Binding a nucleotidyl transferase domain with two helices and a loop

A leucine at the start of a short helix offers a hydrophobic foothold amid the charged side chains of this site. It belongs to our target, a polymerase nucleotidyl transferase domain-containing protein from Alphaproteobacteria. All structures and outcomes here are computed, so statements about binding are predictions with no affinity measurements behind them.

Target sequence: MAETATSDLLEKVLDTLRRSQSDLRREGIVHAAVFGSVARRQERPDSDIDLLVDVDQQASTIDLLDIIRLERLLSRELGRPVELTVRDRLKPAFRAGVEREAVRAY

Starting binder, 92 residues: MPPPSKAALKQALRDAADEISELLKTYGPEDREFVRDIKRKLSDLLDGLEDIDPDNPDSVDDFFDRLKDIIDEGFPDDAPRVYQRLKAALAA

The predicted pose of the binder on its target:
């Protein structure tokens, strides 16, 4: 078994999101992916974890305080600051680039 | 008028955060650090709600003073609009 000493942050984040899928879907997060430096495997030791999420607005009224709470929960779990970005709130100019690099957990 | 409950204070924070969320929609990736700072301050204020004694008026005033600081420092041009929304919600 090949082990990289806790250096594969992308896989850790994907695993955490998959384990949390039921809870996240209950909050209205129907898809979750990693983007940014972690998705590119170019993160620095102090890099944030950037998550791209889809929210079912018809089934959920998730708001800014809910996003903050979920960011805190995931940051505690992962030991690094987490930033949740809702896909539909991305400016179109940036969306295509983010979607191209995103690595889906679910 | 009776003093606001913790639930009412939490709802007031939620209403202010809704206005802040609308203001943040005009911000882009170049404002990432500012947006993080606003979120951090809101998170700190939400944590502080657990320690508020709603029967102590100074505790309630301190809560609103901190919320006011977030709004004034982050959104000085839009602060009056946020306060109008907040006053209307608390009066209802």
């Amino acid at each position: 078994m090949a082990e990289t000493a806790t250096s594969d942050l992308l896989e850790k984040v994907l695993d955490t999101l998959r384990r949390s899928q039921s809870d996240l879907r209950r909050e209205g997060i129907v898809h979750a992916a990693v983007f940014g430096s972690v998705a590119r495997r170019q993160e620095r030791p102090d890099s944030d974890i950037d998550l791209l999420v889809d929210v079912d607005q018809q089934a959920s009224t998730i708001d800014l305080l809910d996003i903050i709470r979920l960011e805190r929960l995931l940051s505690r779990e992962l030991g690094r600051p987490v930033e949740l970005t809702v896909r539909d709130r991305l400016k179109p100019a940036f969306r295509a680039g983010v979607e191209r690099e995103a690595v889906r957990a679910y | 008028m009776p003093p606001p409950s913790k639930a009412a204070l939490k709802q007031a924070l939620r209403d202010a955060a809704d206005e802040i969320s609308e203001l943040l929609k005009t911000y882009g990736p170049e404002d990432r650090e500012f947006v993080r700072d606003i979120k951090r301050k809101l998170s700190d204020l939400l944590d502080g709600l657990e320690d508020i004694d709603p029967d102590n008026p100074d505790s309630v005033d301190d809560f609103f003073d901190r919320l006011k600081d977030i709004i004034d420092e982050g959104f000085p041009d839009d602060a009056p609009r946020v306060y109008q929304r907040l006053k209307a919600a608390l009066a209802a």

The target's leucine is L64. With L65 and I68 it forms a nonpolar patch, bordered by acidic D63, D66 and E71 and basic R72. The binder lays its first two helices against this patch, and the loop between them reaches target F94. Every change is made in the binder, and each variant is compared with the baseline, the best design so far.

In silico, L13Q+D18V+L24V should leave affinity about the same. All lie in helix 1. Q13 rests against target L65 more fully than leucine did, V18 removes a negative charge beside target D63, and position 24 shifts its light contact from target L64 to R89. Binder R14 loses touch with target L65, so gains and losses may cancel. The baseline stands.

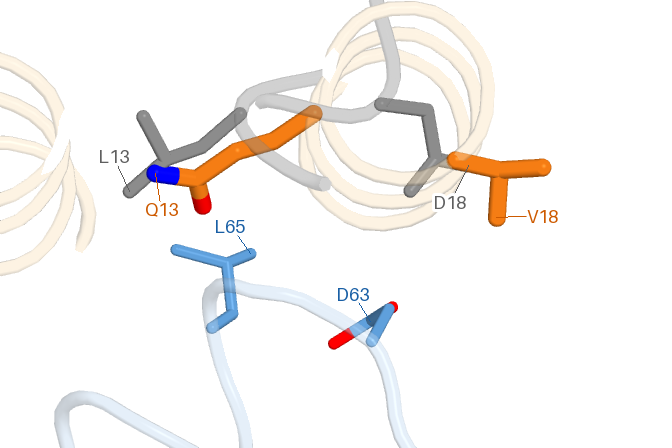
D18V and L13Q beside target D63 and L65, with old side chains gray, new ones orange and target residues blue. Here and below, any dashes link polar atoms that lie close in one sampled model; the text counts only contacts that most of the models share.

For this binder, K25I+S43A is predicted to help binding. In helix 1, K25 has no steady partner, whereas isoleucine brushes target R89 and K91. In helix 2, alanine replaces a hydrogen bond to target R72 with nonpolar contact. Removing a positive charge near basic residues may help, as may alanine's preference for helices, but the effects cannot be separated. Both changes enter the baseline.

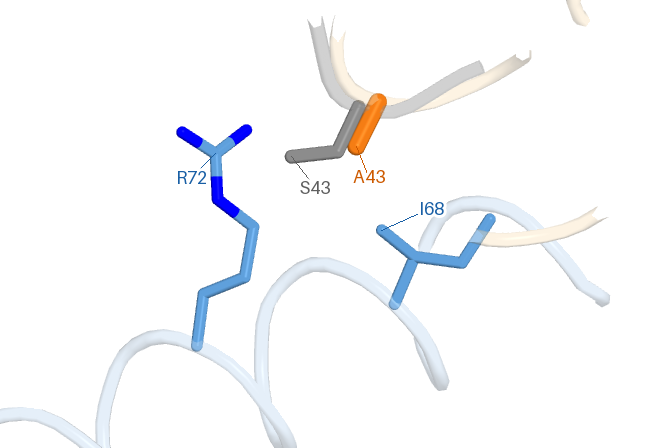
S43A with target I68 and R72.

The E30V+Y83H variant's engagement with the target likely remains about steady. Valine in the loop gives up a salt bridge to target K91, while binder position 83, in helix 4, has no steady target contact either way. The bridge seems dispensable here, and neither change is kept.

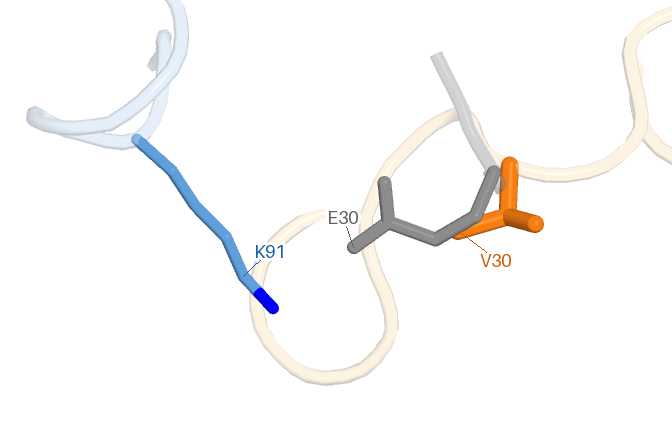
E30V with target K91.

From what the model says, K39F likely diminishes binding greatly. This helix 2 lysine lays its carbon chain along target L64 and I68 and pairs its charge with target E71. With phenylalanine, the binder cannot be placed reliably. A rigid, uncharged ring presumably cannot serve both halves of that environment, and lysine stays.

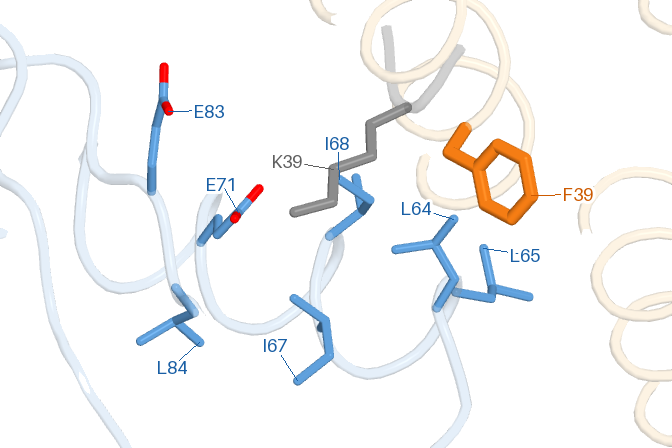
K39F among target L64, I68, E71 and E83.

In silico, I20M should lower affinity sharply. Both side chains only graze target L64 from helix 1, although binder R14 loses its contact with target L65. The contacts do not explain so large a drop; perhaps isoleucine's branched shape helps position the helix. It is retained.

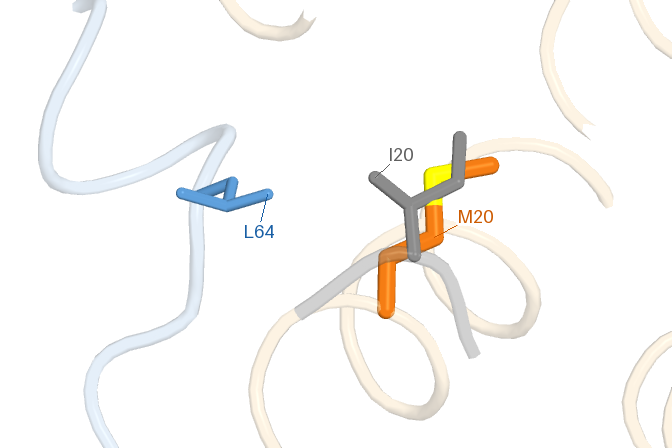
I20M with target L64.

For this binder, R14K+D31E+R32Y is expected to help binding. K14 in helix 1 keeps the salt bridge to target D63 but loses arginine's contacts with target D66 and L65. Loop residue E31 drops aspartate's bridge to target K91. In helix 2, R32 bridges target D50 and E83, whereas Y32 sets its ring against target F35, T85 and F94 and hydrogen bonds to target D50 and T85.

Tyrosine's combination of ring and hydroxyl plausibly suits this partly aromatic, partly polar surface, though no variant isolates it. All three changes are carried forward.

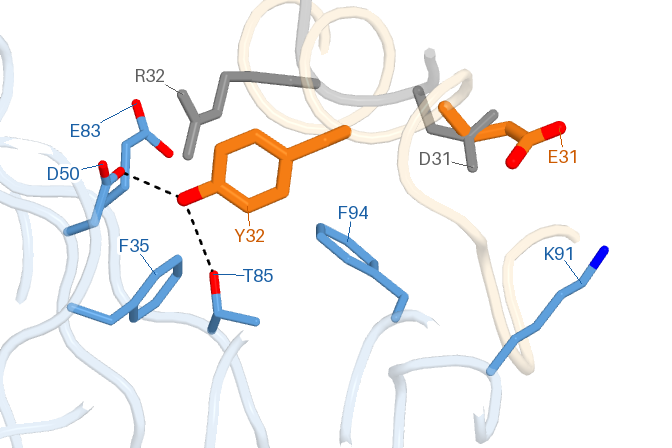
R32Y and D31E with target F35, D50, E83, T85, K91 and F94.

The L42Y+D44K variant's engagement likely fades markedly. In helix 2, tyrosine extends leucine's contact with target I68 to L65, while K44 loses aspartate's faint contact with target R72. Binder S21 also loses contacts with target L64 and R89. A hydroxyl in the nonpolar patch or a positive charge near the target's arginine could be responsible. The baseline is unchanged.

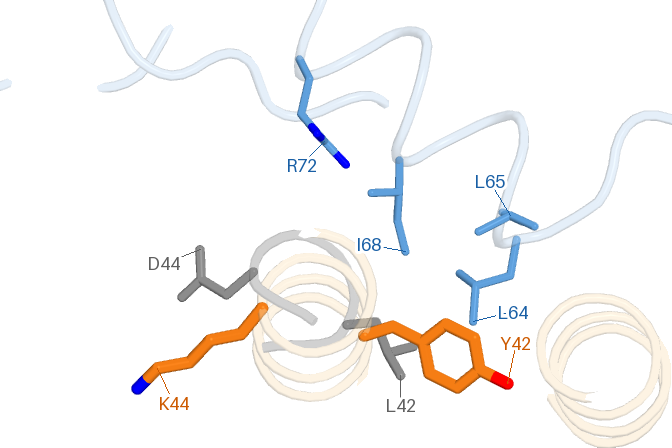
L42Y and D44K with target L64, L65, I68 and R72.

From what the model says, A17H+Y27Q likely weakens binding severely. In the baseline's helix 1, A17 sits against target L64 and L65, and Y27 lies along target R89 and L90, making backbone hydrogen bonds to target R89 and K91. The variant has no dependable placement. Histidine may crowd the leucines, or glutamine may miss the ring's support. Both are discarded.

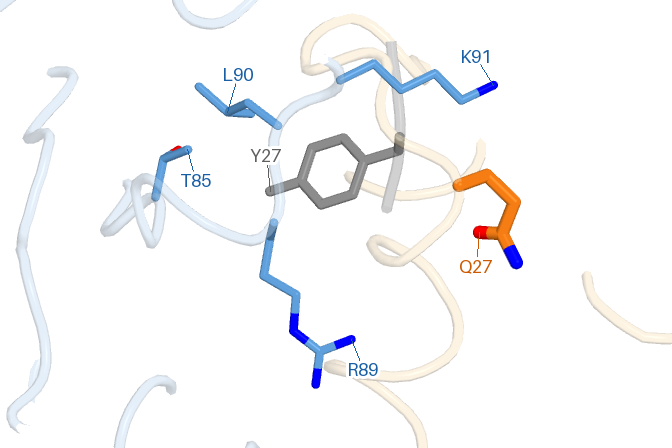
Y27Q, laid onto the earlier design's pose, with target T85, R89, L90 and K91.

In silico, A43V+L46M+D47E should reduce affinity greatly. These helix 2 positions face the target's short helix: A43 touches target R72, L46 skims target I68, and D47 forms a salt bridge with target R72. The model cannot settle on a complex for the variant. Modest increases in size or reach may overfill a close fit, so the original residues stay.

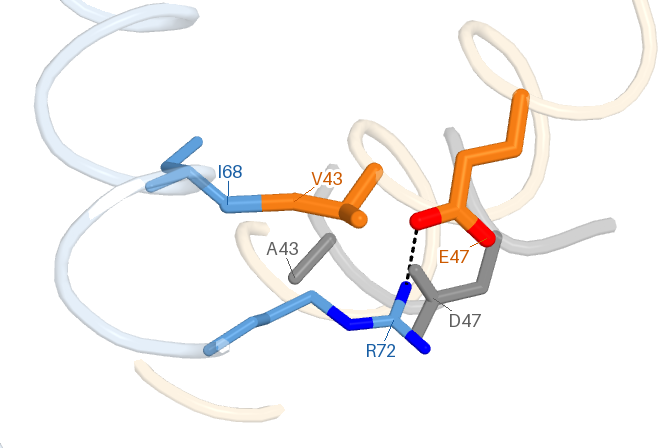
A43V and D47E with target I68 and R72.

For this binder, S21T+E30V is predicted to improve binding. In helix 1, S21 touches target L64 and hydrogen bonds to target R89. Threonine instead rests against target D63 and hydrogen bonds to the backbone of target L64. In the loop, where E30 now has no steady partner, V30 makes backbone hydrogen bonds with target R89 and K91, while binder I25 and Y27 give up theirs to target R89.

Since E30V appeared earlier without a predicted gain, the benefit may depend on threonine or on the intervening changes. Both join the baseline.

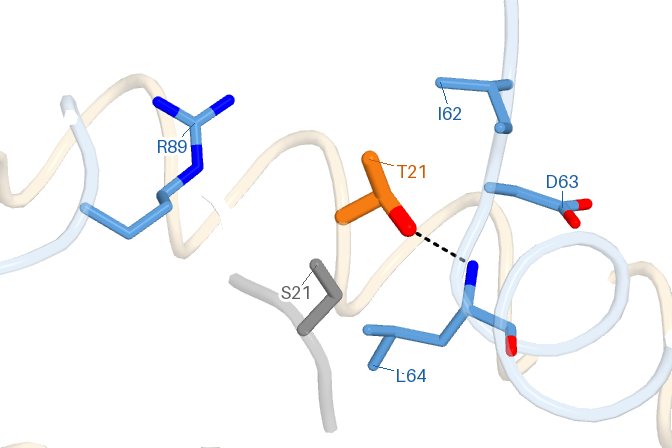
S21T with target I62, D63, L64 and R89.

The K39R+L42V variant's engagement likely falls steeply. In helix 2, arginine preserves lysine's salt bridges to target E71 and E83 and its hydrogen bond to the backbone of target L84, but loses contact with target L64. V42 keeps leucine's contact with target L64 and adds I68. Binder Y32 also loses its hydrogen bond to target D50. Preserving charge appears insufficient when shapes change, and the pair is dropped.

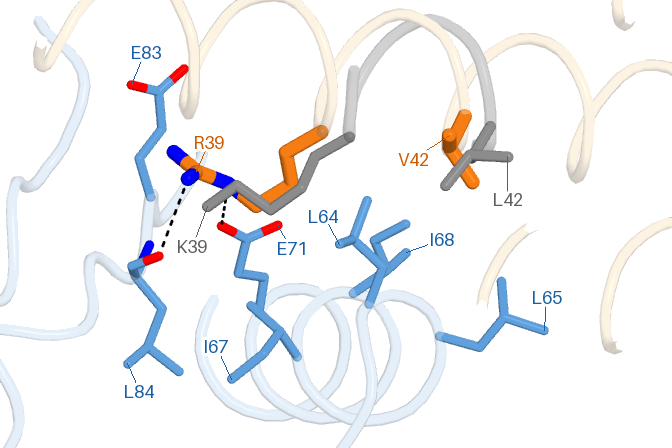
K39R and L42V with target L64, I68, E71, E83 and L84.

From what the model says, I25Y+D47N likely diminishes binding. Tyrosine in helix 1 touches target R89 more fully than isoleucine, but asparagine in helix 2 reduces the salt bridge with target R72 to a hydrogen bond. The lost charge pairing may outweigh the added contact. Neither change is adopted.

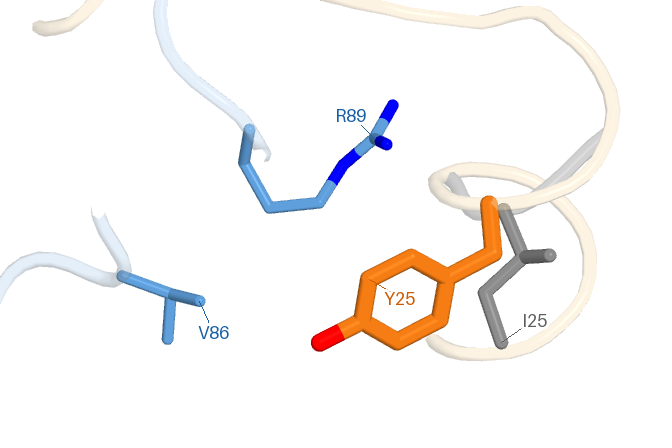
I25Y with target V86 and R89.

In silico, L13Q+L24F+I38A should lower affinity substantially. Helix 1 residues L13 and L24 contact target L65 and L64, respectively, and I38 in helix 2 grazes target L64. No trustworthy complex emerges for the variant. L13Q was tolerated in an earlier combination, so suspicion falls more on crowding at 24 or a cavity at 38. The baseline stands.

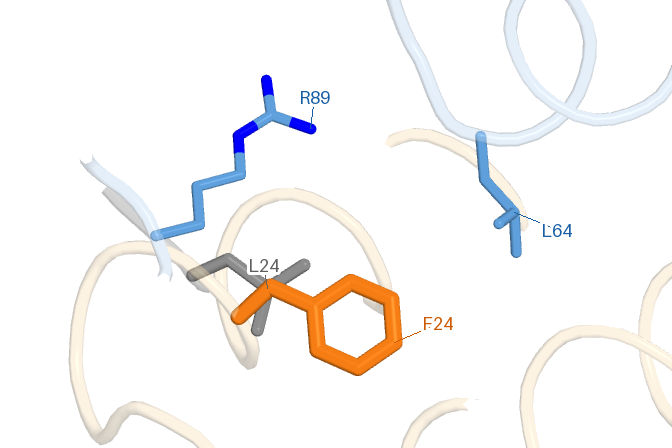
L24F with target L64 and R89.

For this binder, E31D+L46P is expected to hinder binding badly. Loop residue E31 now lies against target K91 and forms a salt bridge with it, while L46 lightly touches target R72. The variant's position is uncertain. Earlier designs accommodated D31, making proline the likelier cause: it lacks the backbone NH that helix 2 needs for hydrogen bonding. Both are set aside.

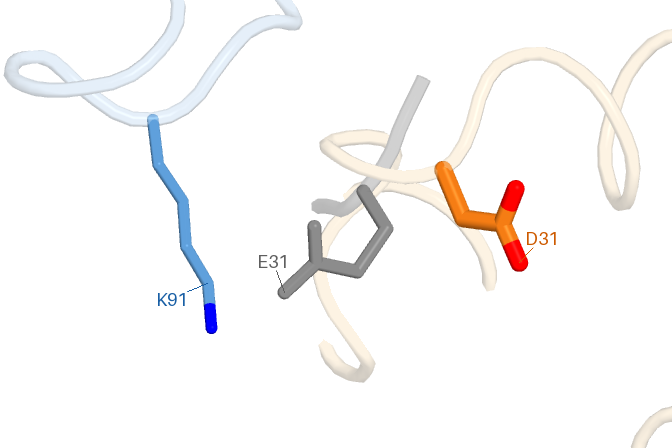
E31D with target K91.

The Y32H+A43V variant's engagement likely fades sharply. In helix 2, Y32 hydrogen bonds to target D50 and contacts target E83, T85, L90 and F94, while A43 sits against target I68. The variant cannot be placed with confidence. Histidine has less reach than tyrosine, but A43V also featured in an earlier large predicted loss, so either could be responsible. Neither is kept.

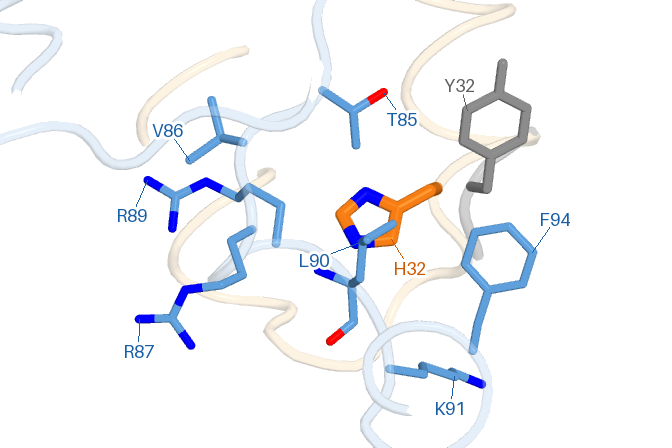
Y32H, laid onto the earlier design's pose, with target T85, L90, K91 and F94.

From what the model says, F34T likely weakens binding. Neither residue at this helix 2 position makes steady target contact, yet nearby binder Y32 loses touch with target E83. The effect seems indirect, perhaps because phenylalanine supports the binder's own fold. F34 stays.

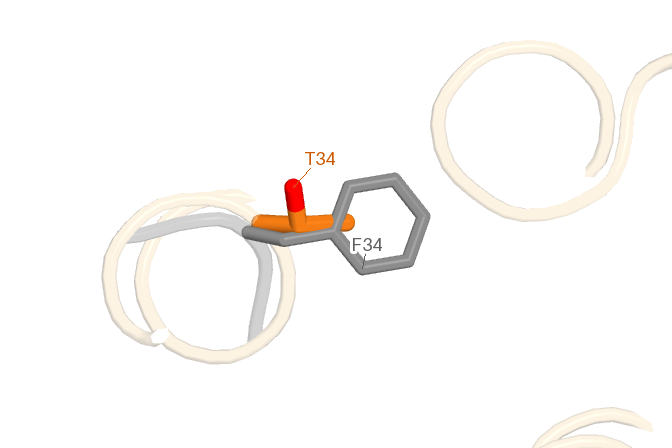
F34T, with no target residue close enough to be drawn.

In silico, D18Q+L42F should leave affinity roughly unaltered. Glutamine in helix 1 replaces charge repulsion with contact against target D63. Phenylalanine in helix 2 extends leucine's contact with target L64 to L65, but binder I20 loses touch with target L64. These effects may offset one another, though a ring at 42 evidently can fit. The baseline is retained.

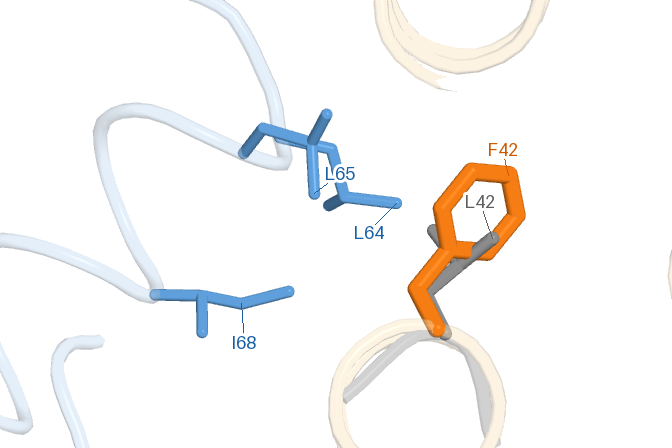
L42F with target L64, L65 and I68.

For this binder, E31Q+V35P is predicted to hinder binding severely. Glutamine removes the loop charge that pairs with target K91, and proline replaces a helix 2 valine that skims target L64. No reliable arrangement is found. An earlier baseline managed without that salt bridge, so distortion of the helix seems the stronger explanation. Both changes are discarded.

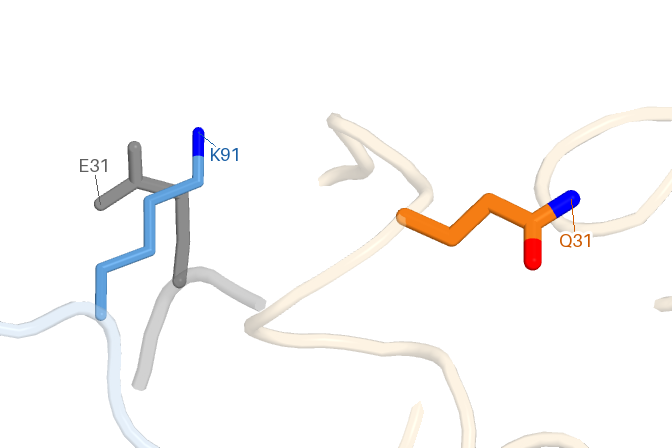
E31Q, laid onto the earlier design's pose, with target K91.

The D18I variant's engagement with the target likely intensifies. Isoleucine in helix 1 rests against target D63, where aspartate placed a like charge, and binder K14 gains a salt bridge to target D66. Relief of repulsion probably contributes. Valine and glutamine also removed that charge without a net gain, however, so either isoleucine fits better or their accompanying changes masked a benefit. D18I is kept.

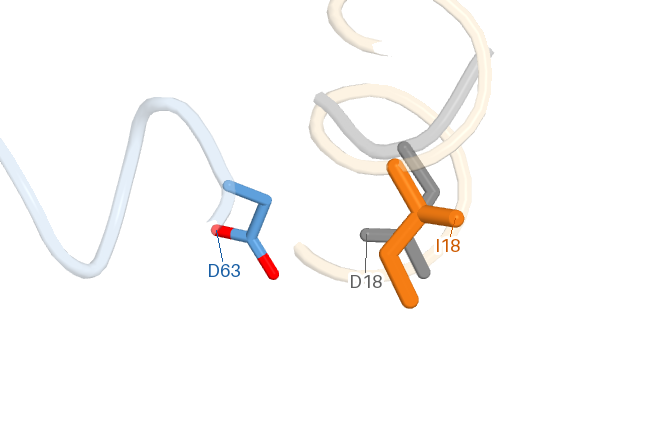
D18I with target D63.

The best design overall therefore carries R14K+D18I+S21T+K25I+E30V+D31E+R32Y+S43A. It is predicted to bind far better than the starting design, with a confidently modelled interface.

Final sequence: MPPPSKAALKQALKDAAIEITELLITYGPVEYEFVRDIKRKLADLLDGLEDIDPDNPDSVDDFFDRLKDIIDEGFPDDAPRVYQRLKAALAA

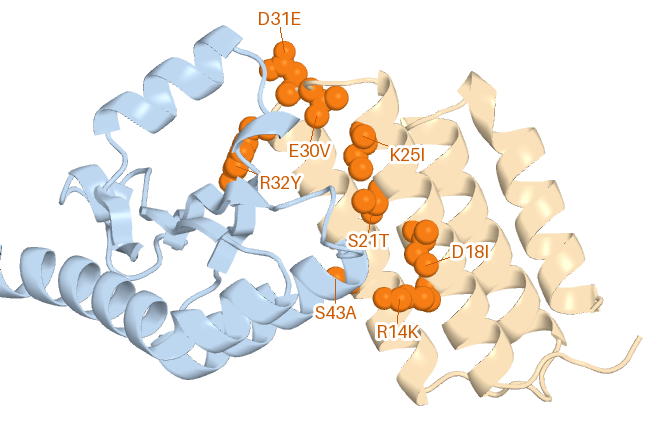
The whole final complex, with the target pale blue, the binder pale orange and side chains that differ from the start as orange spheres.

The predictions favor covering the target's L64, L65 and I68 with closely fitted nonpolar side chains: binder A17, I20, L24, L42 and A43. Around that patch, they favor complementary charges, with binder K14 facing target D63 and D66, and binder D47 facing target R72. Binder K39 serves both needs, its carbon chain on the patch and its charge between target E71 and E83. Beside target D63, they favor uncharged I18 and T21, the threonine bonding to the backbone of target L64.

Farther along the site, the favored design places binder Y32 between target D50, T85 and F94, while the loop backbone at binder V30 bonds to target R89 and K91. The clearest things to avoid, each tested alone, are an aromatic ring at binder position 39, methionine at 20, threonine at 34 and aspartate at 18. Combined changes also suggest avoiding proline in helix 2, extra bulk at binder positions 17, 24 and 43, and loss of the negative charge at 47.